# Side-chain swaps in a minibinder against a DUF4393 protein

The starting design was a 93-residue helical minibinder set against a DUF4393 domain-containing protein from Nostocaceae. However plausible, all structures and binding effects described here were computed, not measured.

Target sequence: MDITPIITEILGNADKAGIGILIKALFEKEIIQISNLTRKKAAHLVETLKIILNKPNIKDIKPEKLIEKIEDIEDETLQPILENILIGNKNEVIRQQWINLLESAILGYSIHPIYIETLRLLDGIDANVLKFISDFRKEGNRLRNSEIEVALQQRKIENPTEEMVRDSLSNLVERGLCDVNNLQGKPRYSDMNSENIYISQFGKKFLFMVGEKSPES

Starting binder: RKKLSIDDFDFDDDNEEIVERLIKFYDDNEDIIDKLIEKYLKTGDEKALFNLFLVYKVIVLLQFAAGDDEDAEFNFGDFYDLFLQFFEKVFLN

Predicted complex (target, then binder):
């Protein structure tokens, strides 16, 4: 018996009914341990599902089809993504990246565990620096650490310093999201200059998986 | 059929909110719930009973998420057993 109409009737609100249908699909997979949910974690889940339902690539999917897409996600993929969503993140960029990674899984993209582990190791400065390098990098353009500092200020990162940018670049290179141009050994902290740093091929794939998707993505 | 009361249930004090929400859930949705139970009783379709259990879990989670105390925990450990007590009380007696 399909309970979708029953949930819709009881909730009396199409938006709440959509969230309820997704929660039902998640309960049926038995990967969420409800006995361990705090109210904060439950709120994070509900908010995430509300955001997912309004995504351009999700909002027009019929409920029955959306349930099938969730059922098709392997538990080894879905469970760690949901665990990080339940915990939440104070940094809005990182929180959105977790939500977008869940969207990617629902849309059927293959989510290698490395994406989950990589996102777990980034902070909000890292996420912003990576995105800025990706958006700004052009052939022949010189990207300096000071330009990243300005970009961080525009994204409301309080009082960015050159050290914070250099630390972030070091982490991005260590995670394989960025490469240092013309370097033949292990990069050193002193090599963390934006001039020579560019998004790796893995970094481009990572940004796609955790990024906003257009209707044609 | 007798109106449900919190005294009809056997539960640990930590589960009082679950029991109250189960009672309210039935009171608010009596017609829908009765139809599902009638279907189970007539056909032996255990999916109907499990679906009612899922609907209740969904509703309780949504209500819990909307509360104010972020650190509050919701113990679903006894949830299925409490649901079975509800079913027996309402429809088997």
């Amino acid at each position: 018996m399909d309970i979708t109409p029953i949930i819709t009737e009881i909730l009396g609100n199409a938006d709440k009914a959509g969230i309820g249908i997704l929660i039902k699909a998640l309960f049926e997979k038995e990967i969420i341990q409800i006995s361990n949910l705090t109210r904060k974690k439950a709120a994070h889940l509900v908010e995430t599902l509300k955001i997912i339902l309004n995504k351009p690539n999700i909002k027009d999917i019929k409920p029955e089809k959306l349930i099938e897409k969730i059922e098709d996600i392997e538990d080894e993929t879905l469970q760690p993504i949901l665990e990080n969503i339940l915990i939440g993140n104070k940094n809005e960029v990182i929180r959105q990246q977790w939500i977008n990674l869940l969207e990617s899984a629902i849309l059927g993209y293959s989510i290698h565990p490395i994406y989950i582990e990589t996102l777990r190791l980034l902070d909000g400065i890292d996420a912003n620096v990576l995105k800025f390098i990706s958006d700004f990098r052009k052939e022949g353009n010189r990207l300096r650490n000071s330009e990243i500092e300005v970009a961080l200020q525009q994204r409301k990162i309080e009082n960015p310093t050159e050290e914070m940018v250099r630390d972030s670049l070091s982490n991005l290179v260590e995670r394989g999201l960025c490469d240092v141009n013309n370097l033949q050994g292990k990069p050193r902290y002193s090599d963390m200059n934006s001039e020579n740093i560019y998004i790796s091929q893995f970094g481009k794939k990572f940004l796609f998986m955790v990024g906003e998707k257009s209707p044609e993505s | 059929r007798k109106k449900l009361s919190i005294d009809d249930f056997d539960f640990d004090d930590d589960n009082e909110e679950i029991v109250e929400r189960l009672i309210k859930f039935y009171d608010d949705n009596e017609d829908i719930i009765d139809k599902l139970i009638e279907k189970y009783l007539k056909t032996g379709d255990e999916k109907a009973l499990f679906n009612l259990f899922l609907v209740y879990k969904v509703i309780v989670l949504l209500q819990f998420a909307a509360g104010d105390d972020e650190d509050a925990e919701f113990n679903f450990g006894d949830f299925y057993d409490l649901f079975l007590q509800f079913f027996e009380k309402v429809f088997l007696n």

The binder's first helix lay along target residues Met1 to Ile10. Its second covered a largely hydrophobic surface that included target Ile7, Ile23, Phe27 and Ala42. The following loop formed backbone hydrogen bonds with target Leu37, Arg39 and Lys40, and the third helix touched target Ile34.

Each variant carried swaps in the binder and was compared with the baseline, the best design up to that point.

## 1. Position 70

Tryptophan in place of Glu70 was expected to hurt greatly. This loop glutamate had rested against target Lys40, their backbones hydrogen-bonded. The variant could not be placed reliably, so its contacts were unknown; losing an acid beside a lysine may have mattered.

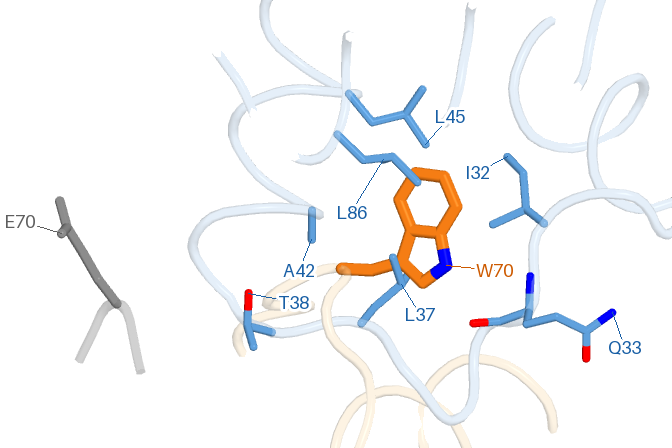
Tryptophan (orange) in place of Glu70 (gray), with target residues including Leu37, Thr38 and Ala42 in blue. Each close-up shows one of several predicted models, with close polar atoms joined by dashes; the text counts only contacts that most of the models share.

## 2. Position 55

With tryptophan in place of Val55, binding was expected to suffer badly. From the second helix, valine had met target Ile3 and Ile7. No dependable arrangement emerged, perhaps because the indole was too large to fit between the helices.

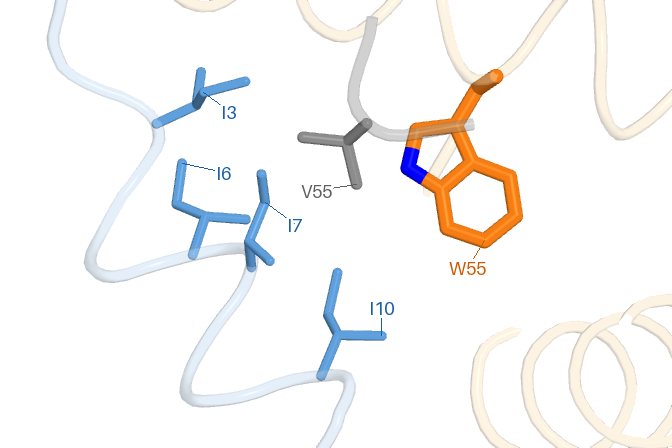
Tryptophan in place of Val55, with target Ile3, Ile6, Ile7 and Ile10.

## 3. Positions 57 and 65

Leucine in place of Lys57 and aspartate in place of Ala65 were together expected to hurt severely. The original second-helix residues had touched target Phe27 and the Ala42/Val46 patch, respectively. Burying a carboxylate there could be costly, but the new contacts were uncertain and neither swap was isolated.

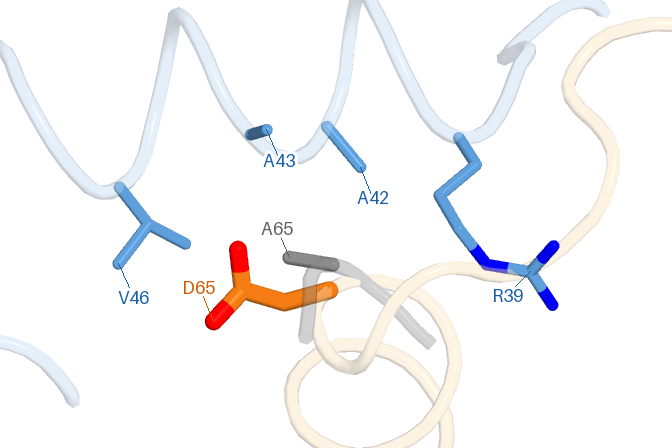
Aspartate in place of Ala65, with target Arg39, Ala42, Ala43 and Val46.

## 4. Positions 36 and 61

A variant with methionine in place of Leu36 and histidine in place of Leu61 was expected to hurt considerably. Leu36 had covered target Met1 and Ile6, and Leu61 target Ile23 and Phe27. Polar histidine may have suited that oily surface poorly, though no trustworthy structure separated the two effects.

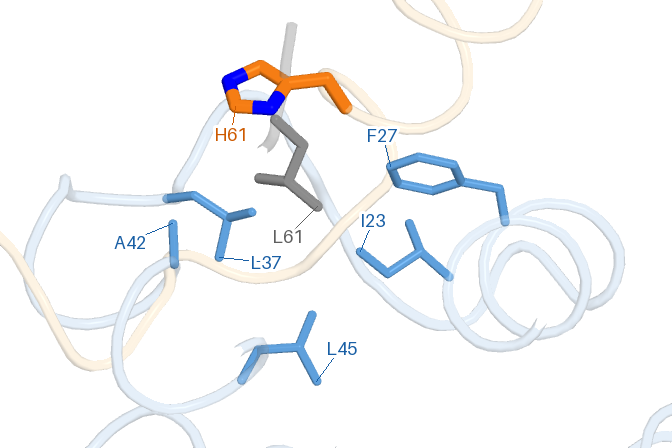
Histidine in place of Leu61, with target Ile23, Phe27 and Ala42.

## 5. Position 74

Isoleucine in place of Phe74 was expected to hurt a great deal. This loop residue had bonded to target Leu37 backbone to backbone, which isoleucine could also do. That contact did not explain why the variant lacked a clear binding position.

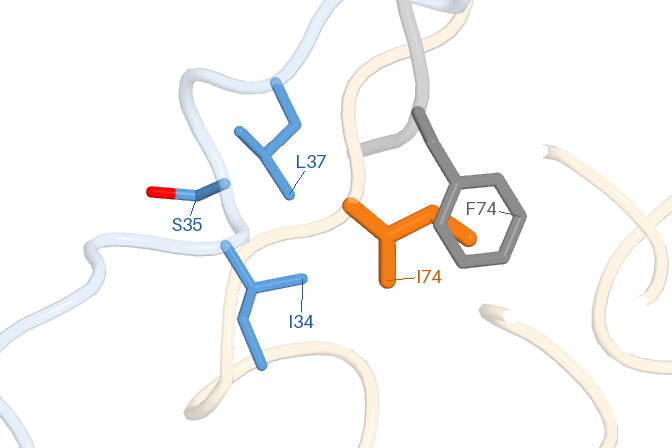
Isoleucine in place of Phe74, with target Ile34, Ser35 and Leu37.

## 6. Position 64

Heavy harm was expected from tyrosine in place of Phe64. Late in the second helix, phenylalanine had lain against target Thr38, Arg39 and Ala42, its backbone bonded to Arg39. The variant's placement was uncertain; possibly the site could not accommodate even an added hydroxyl.

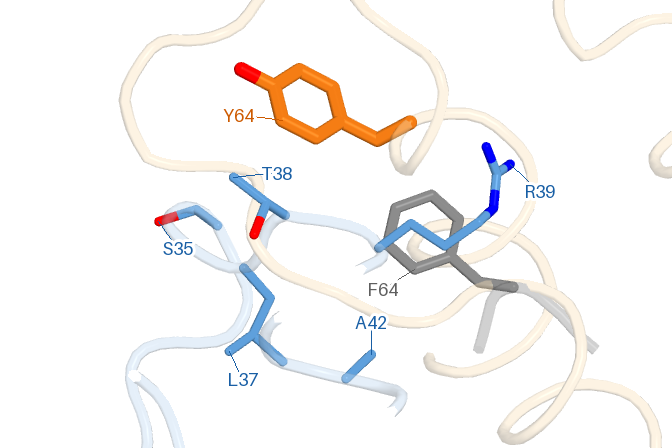
Tyrosine in place of Phe64, with target Thr38, Arg39 and Ala42.

## 7. Positions 64 and 70

Tryptophan in place of Phe64, with glutamine in place of Glu70, was expected to hurt sharply. Both original residues had held the target stretch from Thr38 to Ala42. No convincing complex resulted, and the larger ring, the lost charge or both could have been responsible.

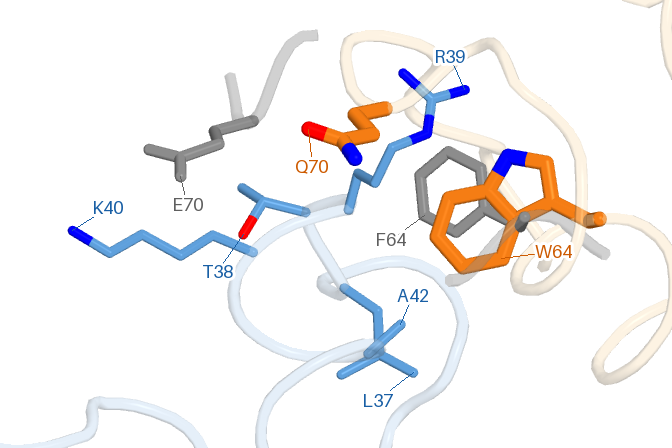
Tryptophan in place of Phe64 and glutamine in place of Glu70, with target Thr38, Arg39 and Lys40.

## 8. Positions 54 and 61

Pairing isoleucine in place of Leu54 with tyrosine in place of Leu61 was expected to hurt badly. Leu54 had leaned on target Lys24 and Glu28, and Leu61 on target Ile23 and Phe27. The new contacts were unresolved, but altered branching or a bulky polar ring may have spoiled the fit.

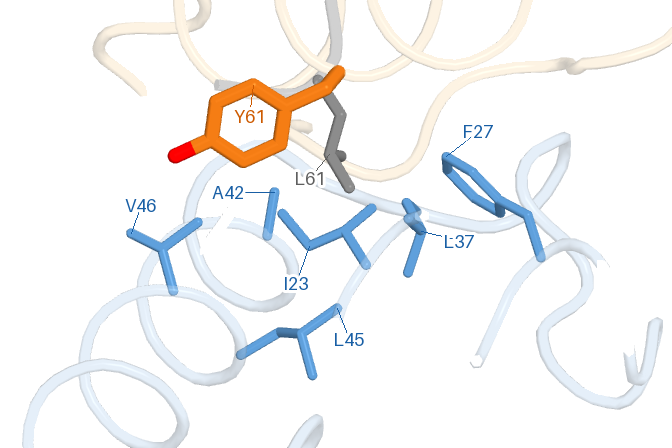
Tyrosine in place of Leu61, with target Ile23, Phe27 and Leu45.

## 9. Positions 51 and 64

Glutamate in place of Asn51 plus leucine in place of Phe64 was expected to hurt greatly. Asn51, in the second helix, had touched target Met1 and Ile3 and hydrogen-bonded to the Met1 backbone. Phe64 had covered target Thr38, Arg39 and Ala42. With no reliable structure, this variant alone could not apportion blame.

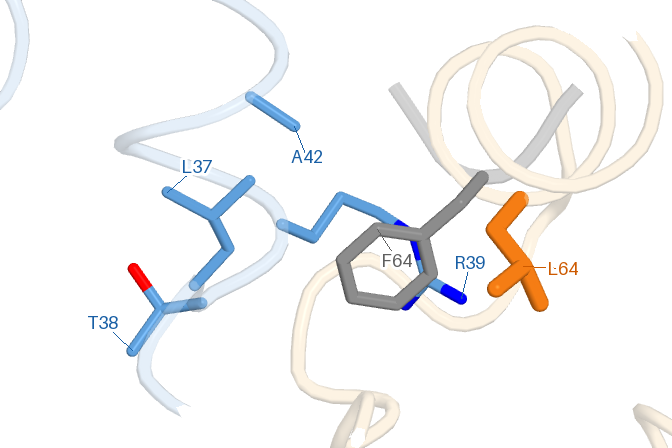
Leucine in place of Phe64, with target Thr38, Arg39 and Ala42.

## 10. Positions 59 and 65

With leucine in place of Ile59 and tyrosine in place of Ala65, the expected harm was large. Ile59 had contacted target Ile10 and Leu11, while Ala65 had sat against target Ala42 and Val46. Tyrosine may have crowded that spot, although the geometry was uncertain and leucine could have contributed.

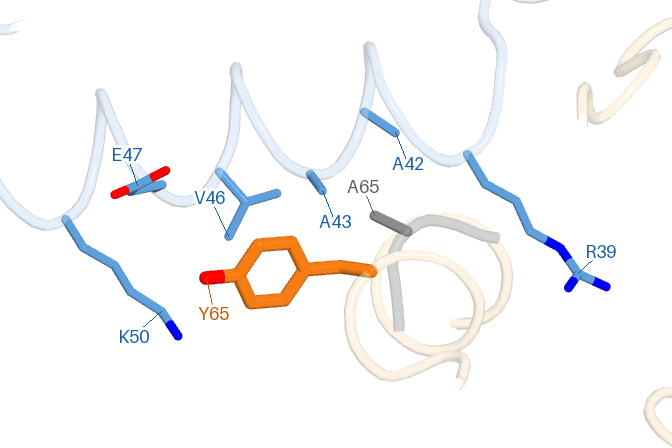
Tyrosine in place of Ala65, with target Ala42, Ala43 and Val46.

## 11. Positions 61 and 70

Isoleucine in place of Leu61 and lysine in place of Glu70 were expected to hurt severely. One swap reshaped the side chain that had met target Ile23 and Phe27; the other reversed the charge beside target Lys40. Either might explain why no credible arrangement appeared.

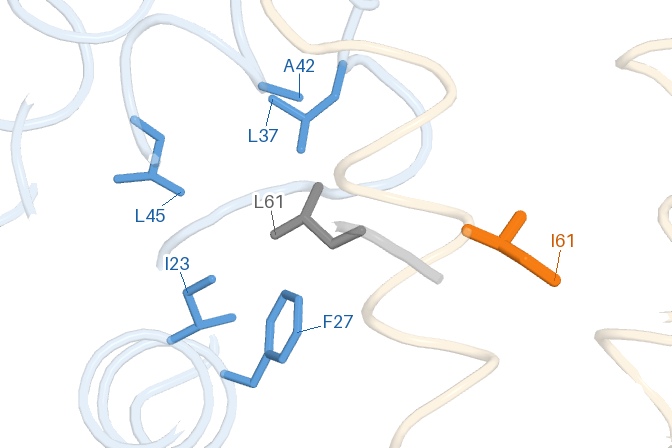
Isoleucine in place of Leu61, with target Ile23, Phe27 and Ala42.

## 12. Positions 74 and 76

Together, tryptophan in place of Phe74 and tyrosine in place of Phe76 were expected to hurt substantially. Phe74 had bonded to the backbone of target Leu37, and Phe76 had rested on target Ile34. Larger, more polar rings may have fitted poorly, but their contacts could not be established.

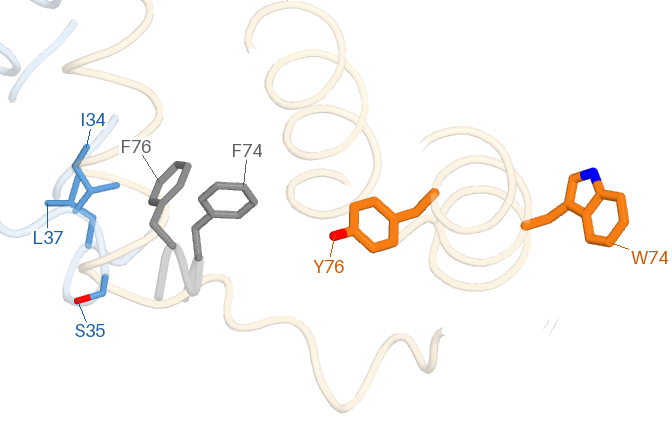
Tryptophan in place of Phe74 and tyrosine in place of Phe76, with target Ile34, Ser35 and Leu37.

## 13. Position 76

Lysine in place of Phe76 was expected to hurt badly. The third-helix ring had given target Ile34 a hydrophobic partner. A flexible, charged chain was probably a poor substitute, and the variant found no definite position.

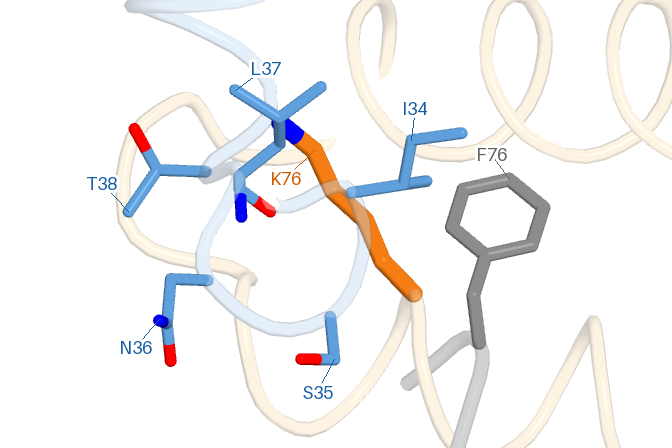
Lysine in place of Phe76, with target Ile34, Ser35 and Asn36.

## 14. Position 70

A large loss was expected from tyrosine in place of Glu70. Whether the contact with target Lys40 survived was unknown. Every replacement here had removed a negative charge near target Arg39 and Lys40, suggesting an electrostatic role, although the baseline showed no salt bridge there.

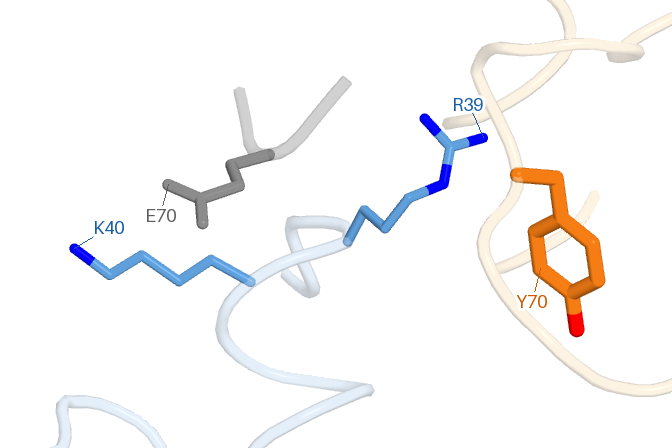
Tyrosine in place of Glu70, with target Arg39 and Lys40.

## 15. Positions 65 and 76

Leucine in place of Ala65, alongside glutamate in place of Phe76, was expected to hurt greatly. The swaps added bulk where alanine had met target Ala42 and Val46, and charge where phenylalanine had met target Ile34. Either could have left the complex so poorly defined.

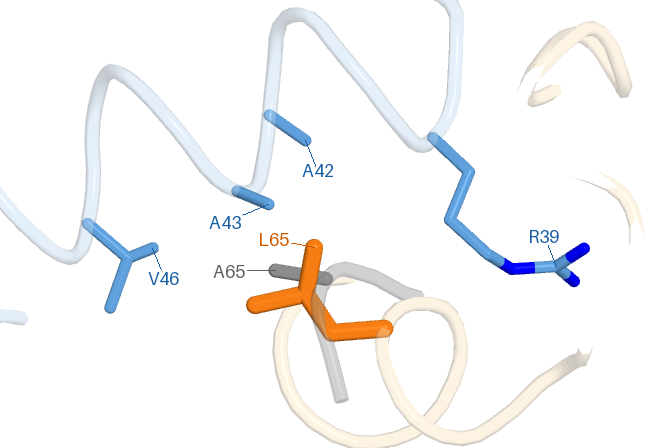
Leucine in place of Ala65, with target Ala42, Ala43 and Val46.

## 16. Position 51

Glutamate in place of Asn51, on its own, was expected to help, and this variant replaced the starting design as the baseline. The residue gave up target Met1, kept Ile3, and gained Ile7 and a salt bridge to Lys24. That bridge plausibly outweighed repulsion from nearby target Glu28.

Elsewhere, binder Asn29 gained a hydrogen bond to target Asn13, and binder Lys47 and Leu54 reached target Ile3 and Phe27, respectively. Binder Ile59 and Leu62 lost target Leu11, and Leu62 also left target Val46. In hindsight, the harm in variant 9 probably involved the leucine at position 64.

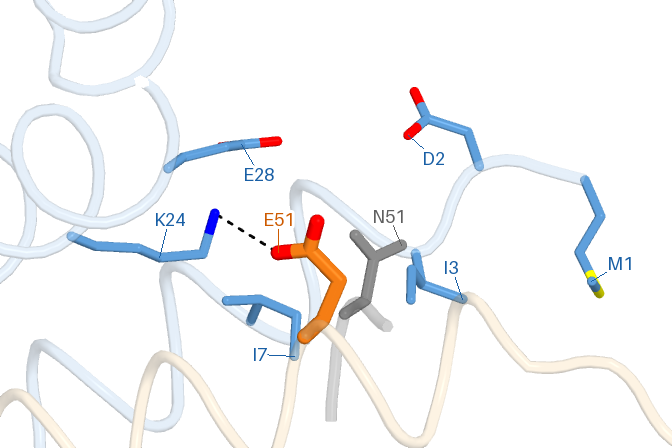
Glutamate in place of Asn51, with target Ile3, Ile7, Lys24 and Glu28.

## 17. Positions 56 and 68

Phenylalanine in place of Tyr56 and glutamate in place of Asp68 were expected to help, and both joined Glu51 in the baseline. Position 56, in the second helix, had no consistent target contact before or after, and loop position 68 only grazed target Arg39 in either form. The contacts did not explain the gain, and neither swap could take sole credit.

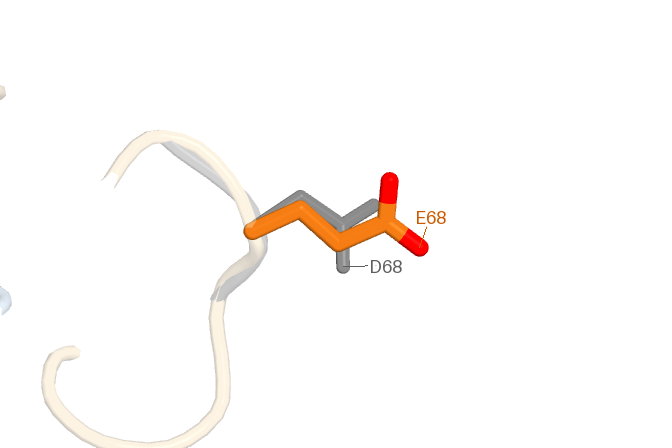
Glutamate in place of Asp68, with no target residue near enough to draw.

## The final design and the target's preferences

The best design was variant 17, carrying Glu51, Phe56 and Glu68. Together, these swaps were expected to help greatly relative to the start.

Final binder: RKKLSIDDFDFDDDNEEIVERLIKFYDDNEDIIDKLIEKYLKTGDEKALFELFLVFKVIVLLQFAAGEDEDAEFNFGDFYDLFLQFFEKVFLN

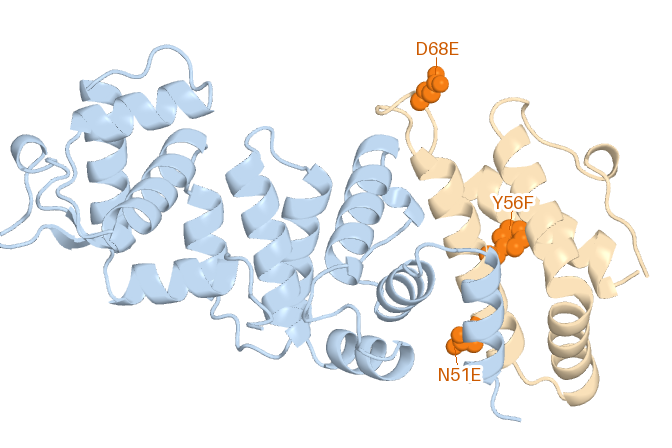
The final complex, with the target pale blue, the binder pale orange and the changed side chains as orange spheres.

The predictions favored a hydrophobic face on the binder's second helix: compact Val55 against target Ile7 and Leu11, aliphatic Leu54, Val58 and Leu61 around target Phe27, and aromatic Phe64 and small Ala65 beside target Ala42. They also favored an acid at binder position 51, within reach of target Lys24.

Beyond that helix, they favored keeping the loop's backbone bonds to target Leu37, Arg39 and Lys40, with glutamate at binder position 70 and phenylalanines at 74 and 76 against target Ile34. They argued against great bulk at 55, a hydroxyl at 64, aromatics at 70, isoleucine at 74 and lysine at 76. Replacing binder Leu61 or enlarging Ala65 also looked unfavorable, though only paired swaps supported that caution.